**A small binder on a bacterial sugar-phosphate phosphatase: what each substitution does**

The target is a phosphorylated carbohydrates phosphatase from Eubacteriales, possibly one domain of the full protein. The binder is a 68-residue minibinder with three strands and a helix.

Target sequence: MNTTHKLHIFDMDGTILDSMPMWSTIASDYLDSYDIPHDDDVNKLIEAYTLENAAKYFIELGLDKAIDDIIKDIYDFSFNKYKNEIPAKPDMAELLKKLHETGETIILLSASPVQCAVAAFKRLNILEYFDKLFSCQDFETDKTVPETFINVAASLGFKPEDAIVYEDALYSIRSAKAAGCKTVAIYDDFARNEWDEILKTADEIFITPDKHKNITKM

Starting design: MKYRVFFIKYKDKNSDSEEYSRGIVIQPGVPKYSFEEFPFLQIPDDYEVEYEAKDMTLEEVLELIKKV

The predicted pose of the binder on its target:
Amino acid sequence: MNTTHKLHIFDMDGTILDSMPMWSTIASDYLDSYDIPHDDDVNKLIEAYTLENAAKYFIELGLDKAIDDIIKDIYDFSFNKYKNEIPAKPDMAELLKKLHETGETIILLSASPVQCAVAAFKRLNILEYFDKLFSCQDFETDKTVPETFINVAASLGFKPEDAIVYEDALYSIRSAKAAGCKTVAIYDDFARNEWDEILKTADEIFITPDKHKNITKM
Amino acid sequence: MKYRVFFIKYKDKNSDSEEYSRGIVIQPGVPKYSFEEFPFLQIPDDYEVEYEAKDMTLEEVLELIKKV
């Protein structure tokens, strides 16, 4: 049996929450609400944009709003979805409960605001399983650099080799691995184009299968 | 490279529900790992856990993922 207490660092979007469908259409949904014409693939086009650069692009398409107002609109839209609609990935609530009952430390490290996590986790009755919630928006670094994982672990008294990172995105898995953390890739369909590389990179993979899929006798 | 694949189901013994939660755990490397070497899936005393294990090639794992 492993006797070392571990730190569990969970991503939110695409890992705990099935939020990627919302993010995959948010630009087109927003532009449509203002009757602004756009290409069919606008969501893909701006995928790598900062929110400020996405707002600038929407203005170029004809949206007559200030950048800061667009940013606020997108925040309000997404917050409402976290609070009211976005489901957990299949069986993720029970997995977190099971992990919580081991007595080890569980934290969130998300690119999304903590307020979004609190709202969703309260609705889903999983907030109580977390010892602390962090957002990259409150730091000078993000999950593209290994130092973010090292510093979060250190702030809780853990070395990176005693941390386990749960992520759906290849870039974050690579950063966590470079930090010296154990990496568990969580399957999310929106990352499917990366999955052959994820399988070669992560230390473990975990899939929460849809209950209606008969992929096992169990 | 081969992968060890666990099809697991688990349930809190104290739950009123009769339904099991499910998971698929995939470890790279053969025959390096066992289920007991997954620190984040350690079995607390209050849980039932059942599993079936298979060894798969990369191609078989990719086909499995298409089905989930």
């Amino acid at each position: 049996m492993n006797t070392t207490h571990k730190l569990h660092i969970f991503d939110m979007d695409g890992t705990i929450l099935d939020s990627m469908p919302m993010w995959s259409t948010i630009a087109s949904d927003y532009l449509d609400s203002y009757d602004i014409p756009h290409d069919d693939d606008v969501n893909k086009l701006i995928e790598a944009y900062t929110l400020e650069n996405a707002a600038k692009y929407f203005i170029e398409l004809g949206l007559d709003k200030a950048i800061d107002d667009i940013i606020k609109d997108i925040y309000d839209f997404s917050f409402n979805k976290y609070k009211n609609e976005i489901p957990a990935k299949p069986d993720m609530a029970e997995l977190l409960k099971k992990l919580h009952e081991t007595g080890e430390t569980i934290i969130l490290l998300s690119a999304s605001p903590v307020q979004c996590a609190v709202a969703a986790f309260k609705r889903l009755n999983i907030l109580e399983y977390f010892d602390k919630l962090f957002s990259c928006q409150d730091f000078e670094t993000d999950k593209t650099v290994p130092e973010t994982f090292i510093n979060v672990a250190a702030s809780l008294g853990f070395k990176p080799e005693d941390a386990i990172v749960y992520e759906d995105a290849l870039y974050s898995i690579r950063s966590a691995k470079a930090a010296g953390c154990k990496t568990v890739a969580i399957y999310d369909d929106f990352a499917r184009n990366e999955w052959d590389e994820i399988l070669k990179t992560a230390d473990e993979i975990f899939i929460t299968p849809d209950k209606h899929k008969n992929i096992t006798k169990m | 490279m081969k992968y060890r694949v666990f099809f697991i189901k688990y349930k809190d013994k104290n739950s009123d529900s009769e339904e099991y939660s499910r998971g698929i755990v995939i470890q790279p490397g053969v025959p390096k790992y066992s289920f007991e070497e997954f620190p984040f899936l350690q079995i607390p005393d209050d849980y039932e856990v059942e599993y079936e294990a298979k060894d798969m090639t990369l191609e078989e794992v990719l086909e499995l993922i298409k089905k989930v």

The starting design lies against a target strand and the helices beside it. In the middle, binder strand 2 runs along the target strand, with the backbones of Ile24 and Ile26 hydrogen-bonded to those of target Ile207 and Ile205. On one side, binder Tyr10 and Tyr47 pack on target Glu94 and Lys98, while binder Asp12 forms a salt bridge with target Lys97. Binder Phe40, in a loop, fills a greasy pocket lined by target Leu99, Tyr166, Val184 and Phe206. The binder's helix rests on target Leu199 through Leu58, Val61, Leu62 and Ile65. Everything here, structures and outcomes alike, is computed; no assay stands behind it. Each variant is compared with the working design, the best one so far.

The first variant carries Val61→Ala, on the binder's helix. Predicted engagement of the target by the Val61→Ala variant wanes. Val61 packs on target Leu199, and the shorter Ala61 hardly reaches it. Contacts also thin out elsewhere, including Tyr10 on target Leu95 and Ser21 on target Glu94. The likely reason is lost greasy surface against Leu199. The working design keeps Val61.

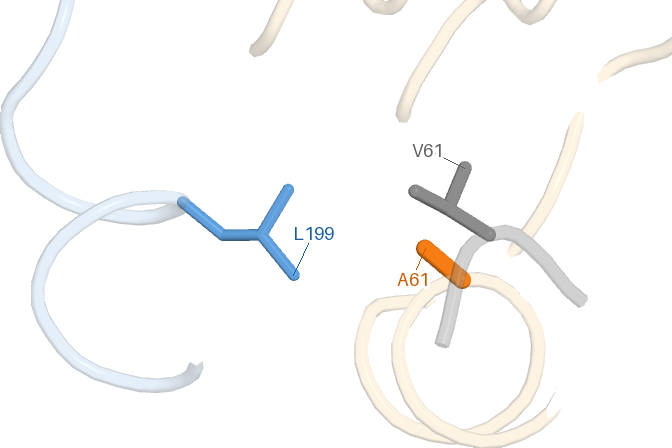
Close-up of Val61→Ala beside target Leu199, with the old side chain in gray, the new one in orange and the target in blue. In every panel, a dashed line is a polar contact in that particular model; some don't hold up in repeat predictions, and the text doesn't count them.

The next variant combines Lys9→Thr on strand 1 with Phe40→Ile in the loop. My guess is that the pair weakens predicted binding greatly. In the working design, Lys9 packs on target Met218 and Phe40 fills its pocket against Leu99, Tyr166, Val184 and Phe206. With both changed, the model settles on no reliable placement, so there are no new contacts to read. Losing the broad aromatic ring may matter, but the two substitutions are not separated. Neither is kept.

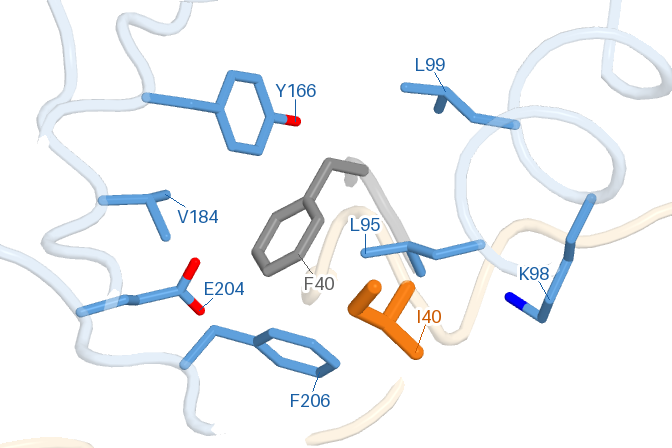
Close-up of Phe40→Ile, the variant laid onto the earlier design's pose, near target Leu99, Tyr166, Val184 and Phe206.

Pro39→Tyr, in the loop, comes together with Leu62→Met, on the helix. The predicted binding call for this pair against the target is no real change. Tyr39 still packs on target Ile164, as Pro39 does. Met62 keeps Leu62's contacts with target Asp196 and Leu199 and adds Trp195. Both new side chains can still offer greasy surface, which may be why little shifts. The working design stays as it is.

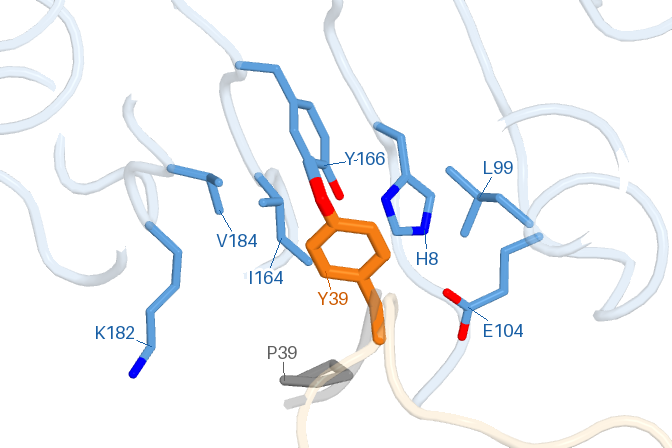
Close-up of Pro39→Tyr, with target residues including His8, Leu99, Ile164 and Tyr166.

Glu52→Asp shortens an acidic side chain on strand 3. On this prediction, Glu52→Asp would make binding no different. Glu52 only grazes target Met218, and Asp52 only grazes Met218 and Lys217. The charge is the same and the position sits at the margin of the interface, so a small effect is unsurprising. Glu52 stays.

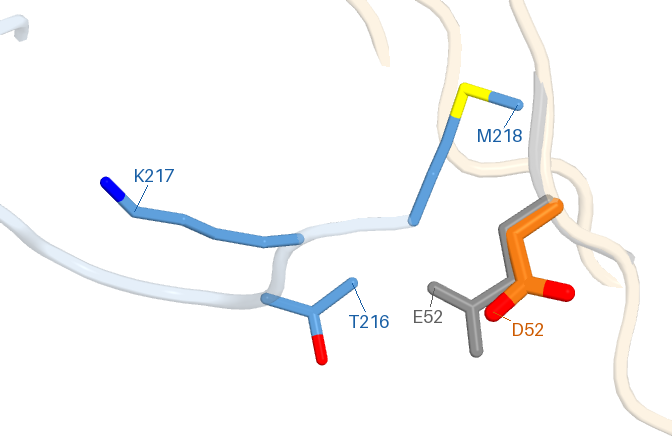
Close-up of Glu52→Asp near target Thr216, Lys217 and Met218.

Ile8→Ala on strand 1 is paired with Gln42→His in the loop. Predicted engagement of the target by the Ile8→Ala, Gln42→His variant wanes sharply. Ile8 has only slight contact with target Phe206 and Met218, while Gln42 uses its backbone to hydrogen-bond target Lys98. The variant has no dependable modelled placement, so neither contact can be followed. Ile8 may do more inside the binder than at the interface, but the contacts do not show which substitution is responsible. Both are dropped.

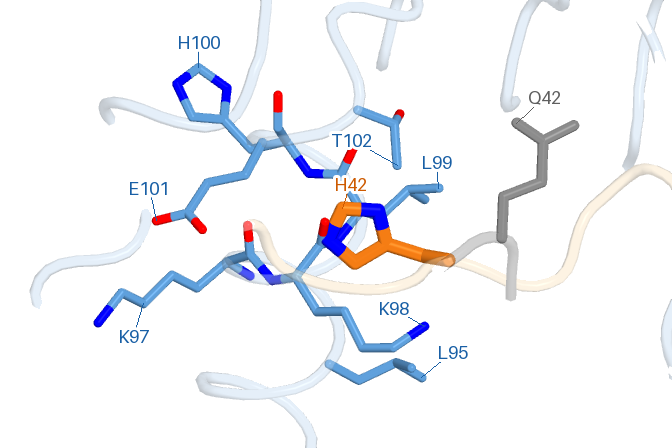
Close-up of Gln42→His, the variant laid onto the earlier design's pose, near target Lys97, Lys98, Glu101 and Thr102.

Ile24→Leu falls in the middle of strand 2. My guess is that Ile24→Leu weakens predicted binding greatly. The backbone pairing with target Ile207 survives, and Leu24 packs on Ile207 as well as Ile215. Elsewhere, Tyr10 leaves target Glu94, Leu95 and Lys98 and turns to Asp91. Leucine is as greasy as isoleucine and much the same size, so the inference is that side-chain shape matters here. Ile24 stays.

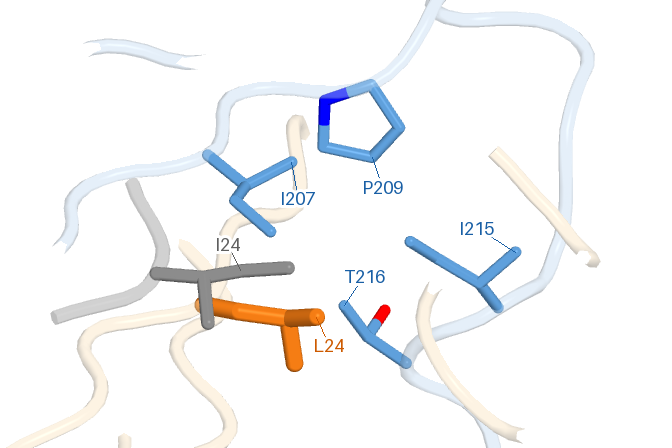
Close-up of Ile24→Leu near target Ile207, Pro209, Ile215 and Thr216.

Val25→Leu on strand 2 joins Phe38→Asn in the loop. The predicted binding call for Val25→Leu with Phe38→Asn against the target is a large gain. Val25 packs on target Phe206; the longer Leu25 covers Phe206 and Glu204. Phe38 packs on Glu204, whereas Asn38 hydrogen-bonds to it. This comes despite lost packing on target Leu199 by Tyr3 and Leu58. A polar partner plausibly suits charged Glu204 better than a greasy ring does, though the credit cannot be divided between the two. Both substitutions are carried forward, and the working design now has Leu25 and Asn38.

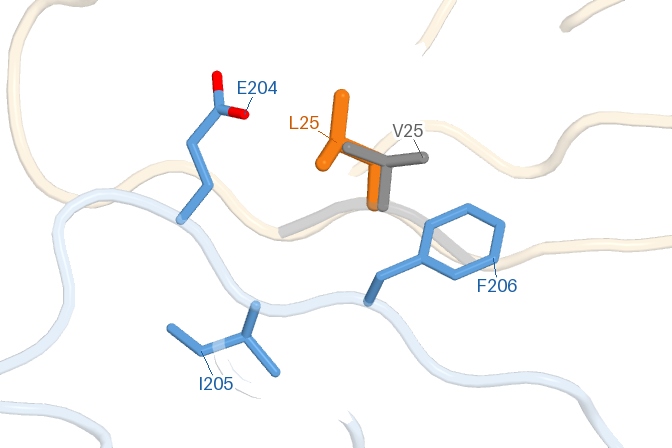
Close-up of Val25→Leu near target Glu204, Ile205 and Phe206.

Pro44→Phe puts a large ring in the loop before strand 3. On this prediction, Pro44→Phe would make binding much weaker. Pro44 packs on target Lys98 and Glu101, but Phe44 packs on Leu95 instead. Tyr10 loses its packing on Glu94, Leu95 and Lys98, keeping only a hydrogen bond to Asp91 there. The bulky ring probably competes with Tyr10 for the same surface. Pro44 stays.

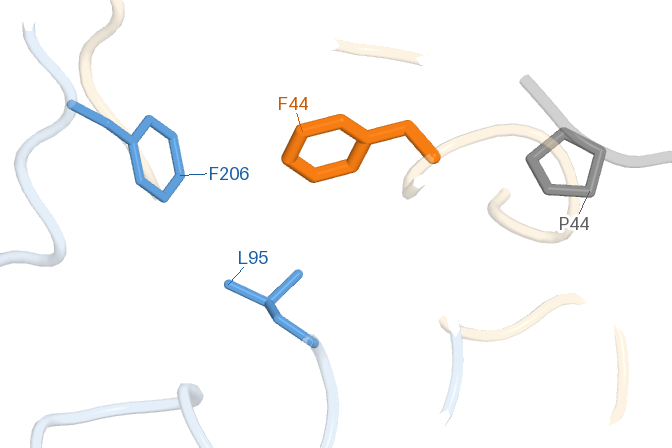
Close-up of Pro44→Phe, the old binder laid onto the new pose, near target Leu95 and Phe206.

Arg22→Tyr changes the side chain near one end of strand 2. Predicted engagement of the target by the Arg22→Tyr variant persists essentially unchanged. The backbone hydrogen bond to target Asp91 and the packing on Pro209 both remain. Arg22's side-chain hydrogen bond to the backbone of Asp210 goes, and Tyr22 packs on Thr216. The new packing may roughly offset the lost hydrogen bond. The working design keeps Arg22.

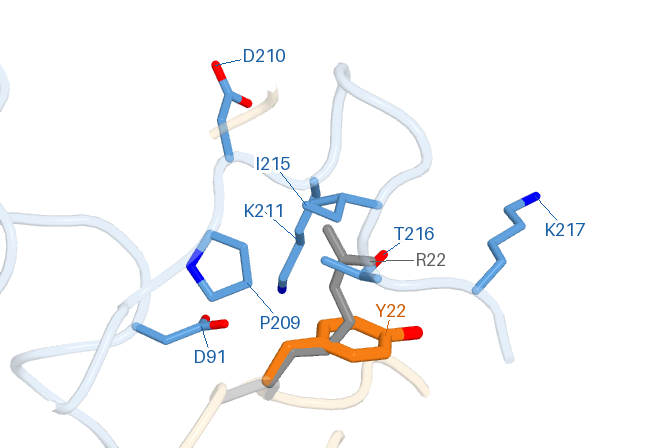
Close-up of Arg22→Tyr near target Asp91, Pro209, Asp210 and Thr216.

Ile24→Leu returns, now alongside Leu25 and Asn38. My guess is that Ile24→Leu weakens predicted binding greatly in this setting too. Ile24 pairs through its backbone with target Ile207 and packs on Ile215; with Leu24, the model finds no placement it can stand behind. The lost contacts therefore cannot be itemised, but the same preference for isoleucine's shape would fit both backgrounds. Ile24 remains.

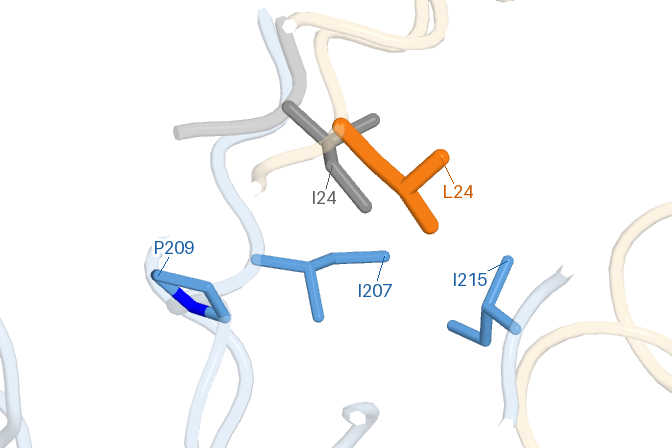
Close-up of Ile24→Leu, tried on the newer working design, near target Ile207, Pro209 and Ile215.

Leu64→Pro sits within the binder's helix. The predicted binding call for Leu64→Pro against the target is a large loss. Leu64 scarcely meets target Ile215, so little direct contact is at stake, yet the variant has no trustworthy modelled pose. Proline fits poorly inside a helix, so the likeliest problem is damage to the binder's own fold. Leu64 stays.

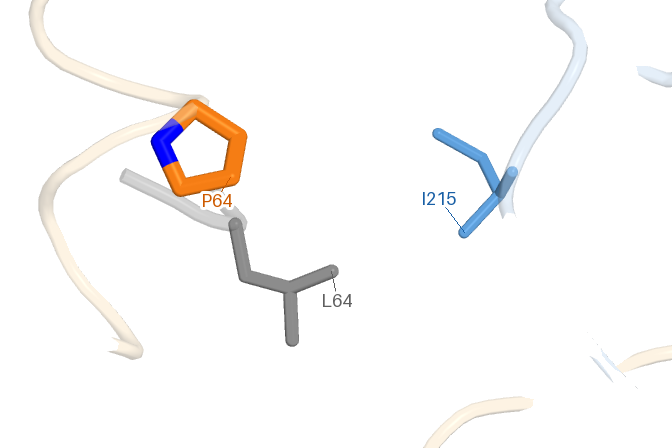
Close-up of Leu64→Pro, the variant laid onto the earlier design's pose, near target Ile215.

Gln27→His on strand 2 accompanies Phe40→Tyr in the loop. On this prediction, Gln27→His with Phe40→Tyr would make binding weaker. His27 keeps both the hydrogen bond and the packing Gln27 has with target Glu204. Phe40 packs on Leu95, Tyr166 and Phe206; Tyr40 instead meets Ile164, Lys182, Val184 and Glu204. Asn38 also loses its hydrogen bond to Glu204. The added hydroxyl may sit badly in a greasy pocket, but the pair is not separated. Gln27 and Phe40 stay.

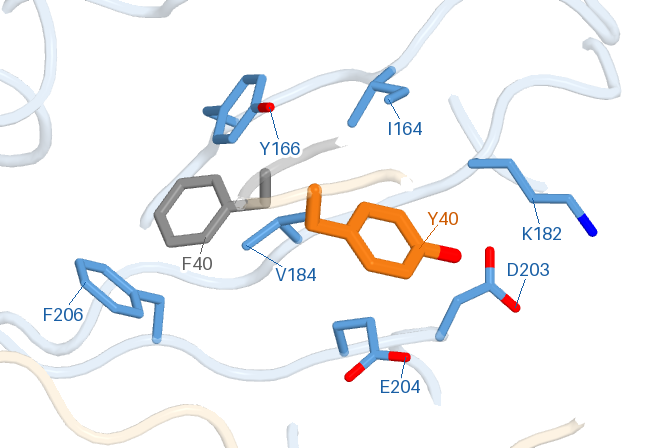
Close-up of Phe40→Tyr near target Ile164, Tyr166, Lys182, Val184 and Phe206.

Arg22→Glu reverses the charge at position 22. Predicted engagement of the target by the Arg22→Glu variant intensifies. The backbone hydrogen bond to target Asp91 and the packing on Pro209 persist. Arg22's bond to the backbone of Asp210 is gone, and Glu22 packs on Lys211. Val68 also gives up a backbone hydrogen bond to Lys213. An acidic side chain beside a lysine is a sensible match, and a likely reason for the gain. Glu22 joins the working design.

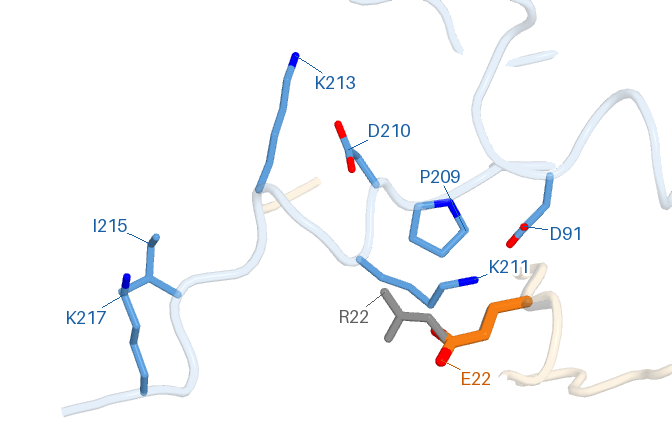
Close-up of Arg22→Glu near target Asp91, Pro209, Lys211 and Lys213.

Pro39→Ile is a single change in the loop. My guess is that Pro39→Ile leaves predicted binding about unchanged. Both residues pack on target His8 and hydrogen-bond Lys98 through the backbone. Ile39 gives up Ile164 but picks up Leu99 and Thr102. One set of modest contacts seems to replace another. Pro39 stays.

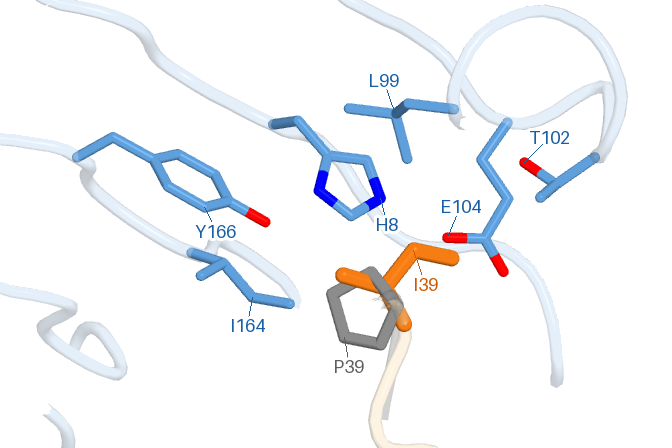
Close-up of Pro39→Ile near target His8, Leu99, Thr102 and Ile164.

Ser21→Ile places a greasy side chain on strand 2. The predicted binding call for Ser21→Ile against the target is a large loss. Ser21 hydrogen-bonds to target Asp91 and packs on Asp91 and Glu94. Ile21 still packs on both, and on Leu95, but cannot make that side-chain hydrogen bond. The whole pose shifts, and Tyr10 loses its hydrogen bond to the backbone of Asp91 and its packing on Glu94. A small polar residue probably suits this acidic corner better. Ser21 stays.

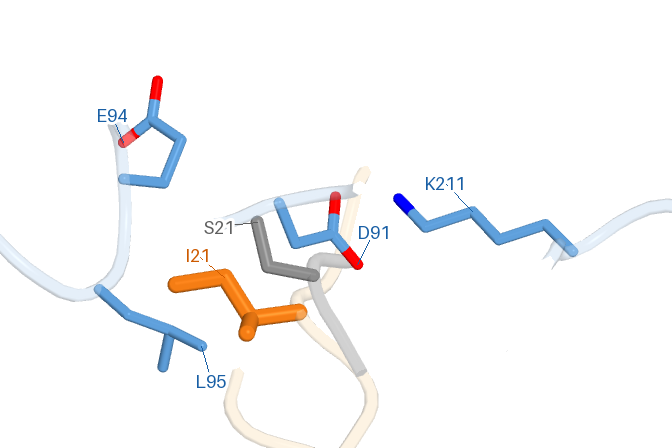
Close-up of Ser21→Ile near target Asp91, Glu94, Leu95 and Lys211.

The best design overall is therefore the start with Val25→Leu, Phe38→Asn and Arg22→Glu, predicted to bind far better than the start.

Best design: MKYRVFFIKYKDKNSDSEEYSEGILIQPGVPKYSFEENPFLQIPDDYEVEYEAKDMTLEEVLELIKKV

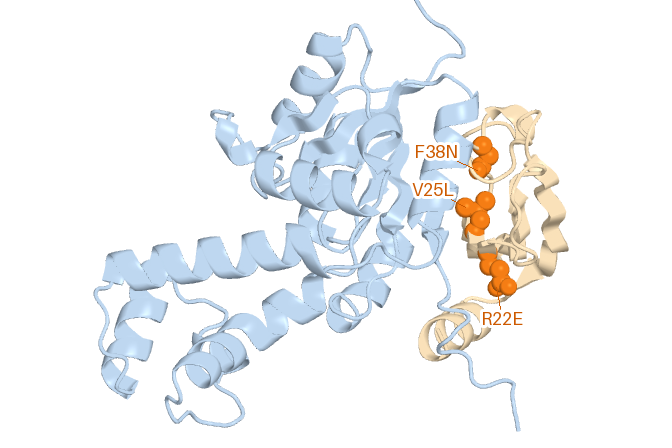
The whole complex, target in pale blue and binder in pale orange, with the side chains that differ from the start shown as orange spheres.

What the predictions favor is a binder strand paired with the target strand at Ile205 and Ile207, with greasy and polar side chains matched to their surroundings. Position 24 wants isoleucine: leucine is much worse in both backgrounds. Position 21 favors a small polar residue beside target Asp91 and Glu94, and a greasy one is costly. Position 22 accepts arginine or tyrosine about equally, but glutamate, next to Lys211, does better. Around target Glu204, leucine at 25 and asparagine at 38 work well together, though their shares are unknown.

Phenylalanine at 40 looks like the safest filler for the pocket around Tyr166 and Phe206; isoleucine and tyrosine both appear in weaker variants, each alongside another substitution. Proline at 44 leaves room for Tyr10 on Glu94, Leu95 and Lys98, so a bulky ring there is best avoided. On the helix, position 61 needs more bulk than alanine to cover Leu199, and proline at 64 should be avoided. Position 39 is tolerant, with isoleucine about equal to proline and tyrosine harmless when paired with Leu62→Met. Position 52 is indifferent to a shorter acid. Tyr47 and the salt bridge from Asp12 to target Lys97 persist in the best design, but neither is tested by substitution, so their importance is only suggested by their contacts.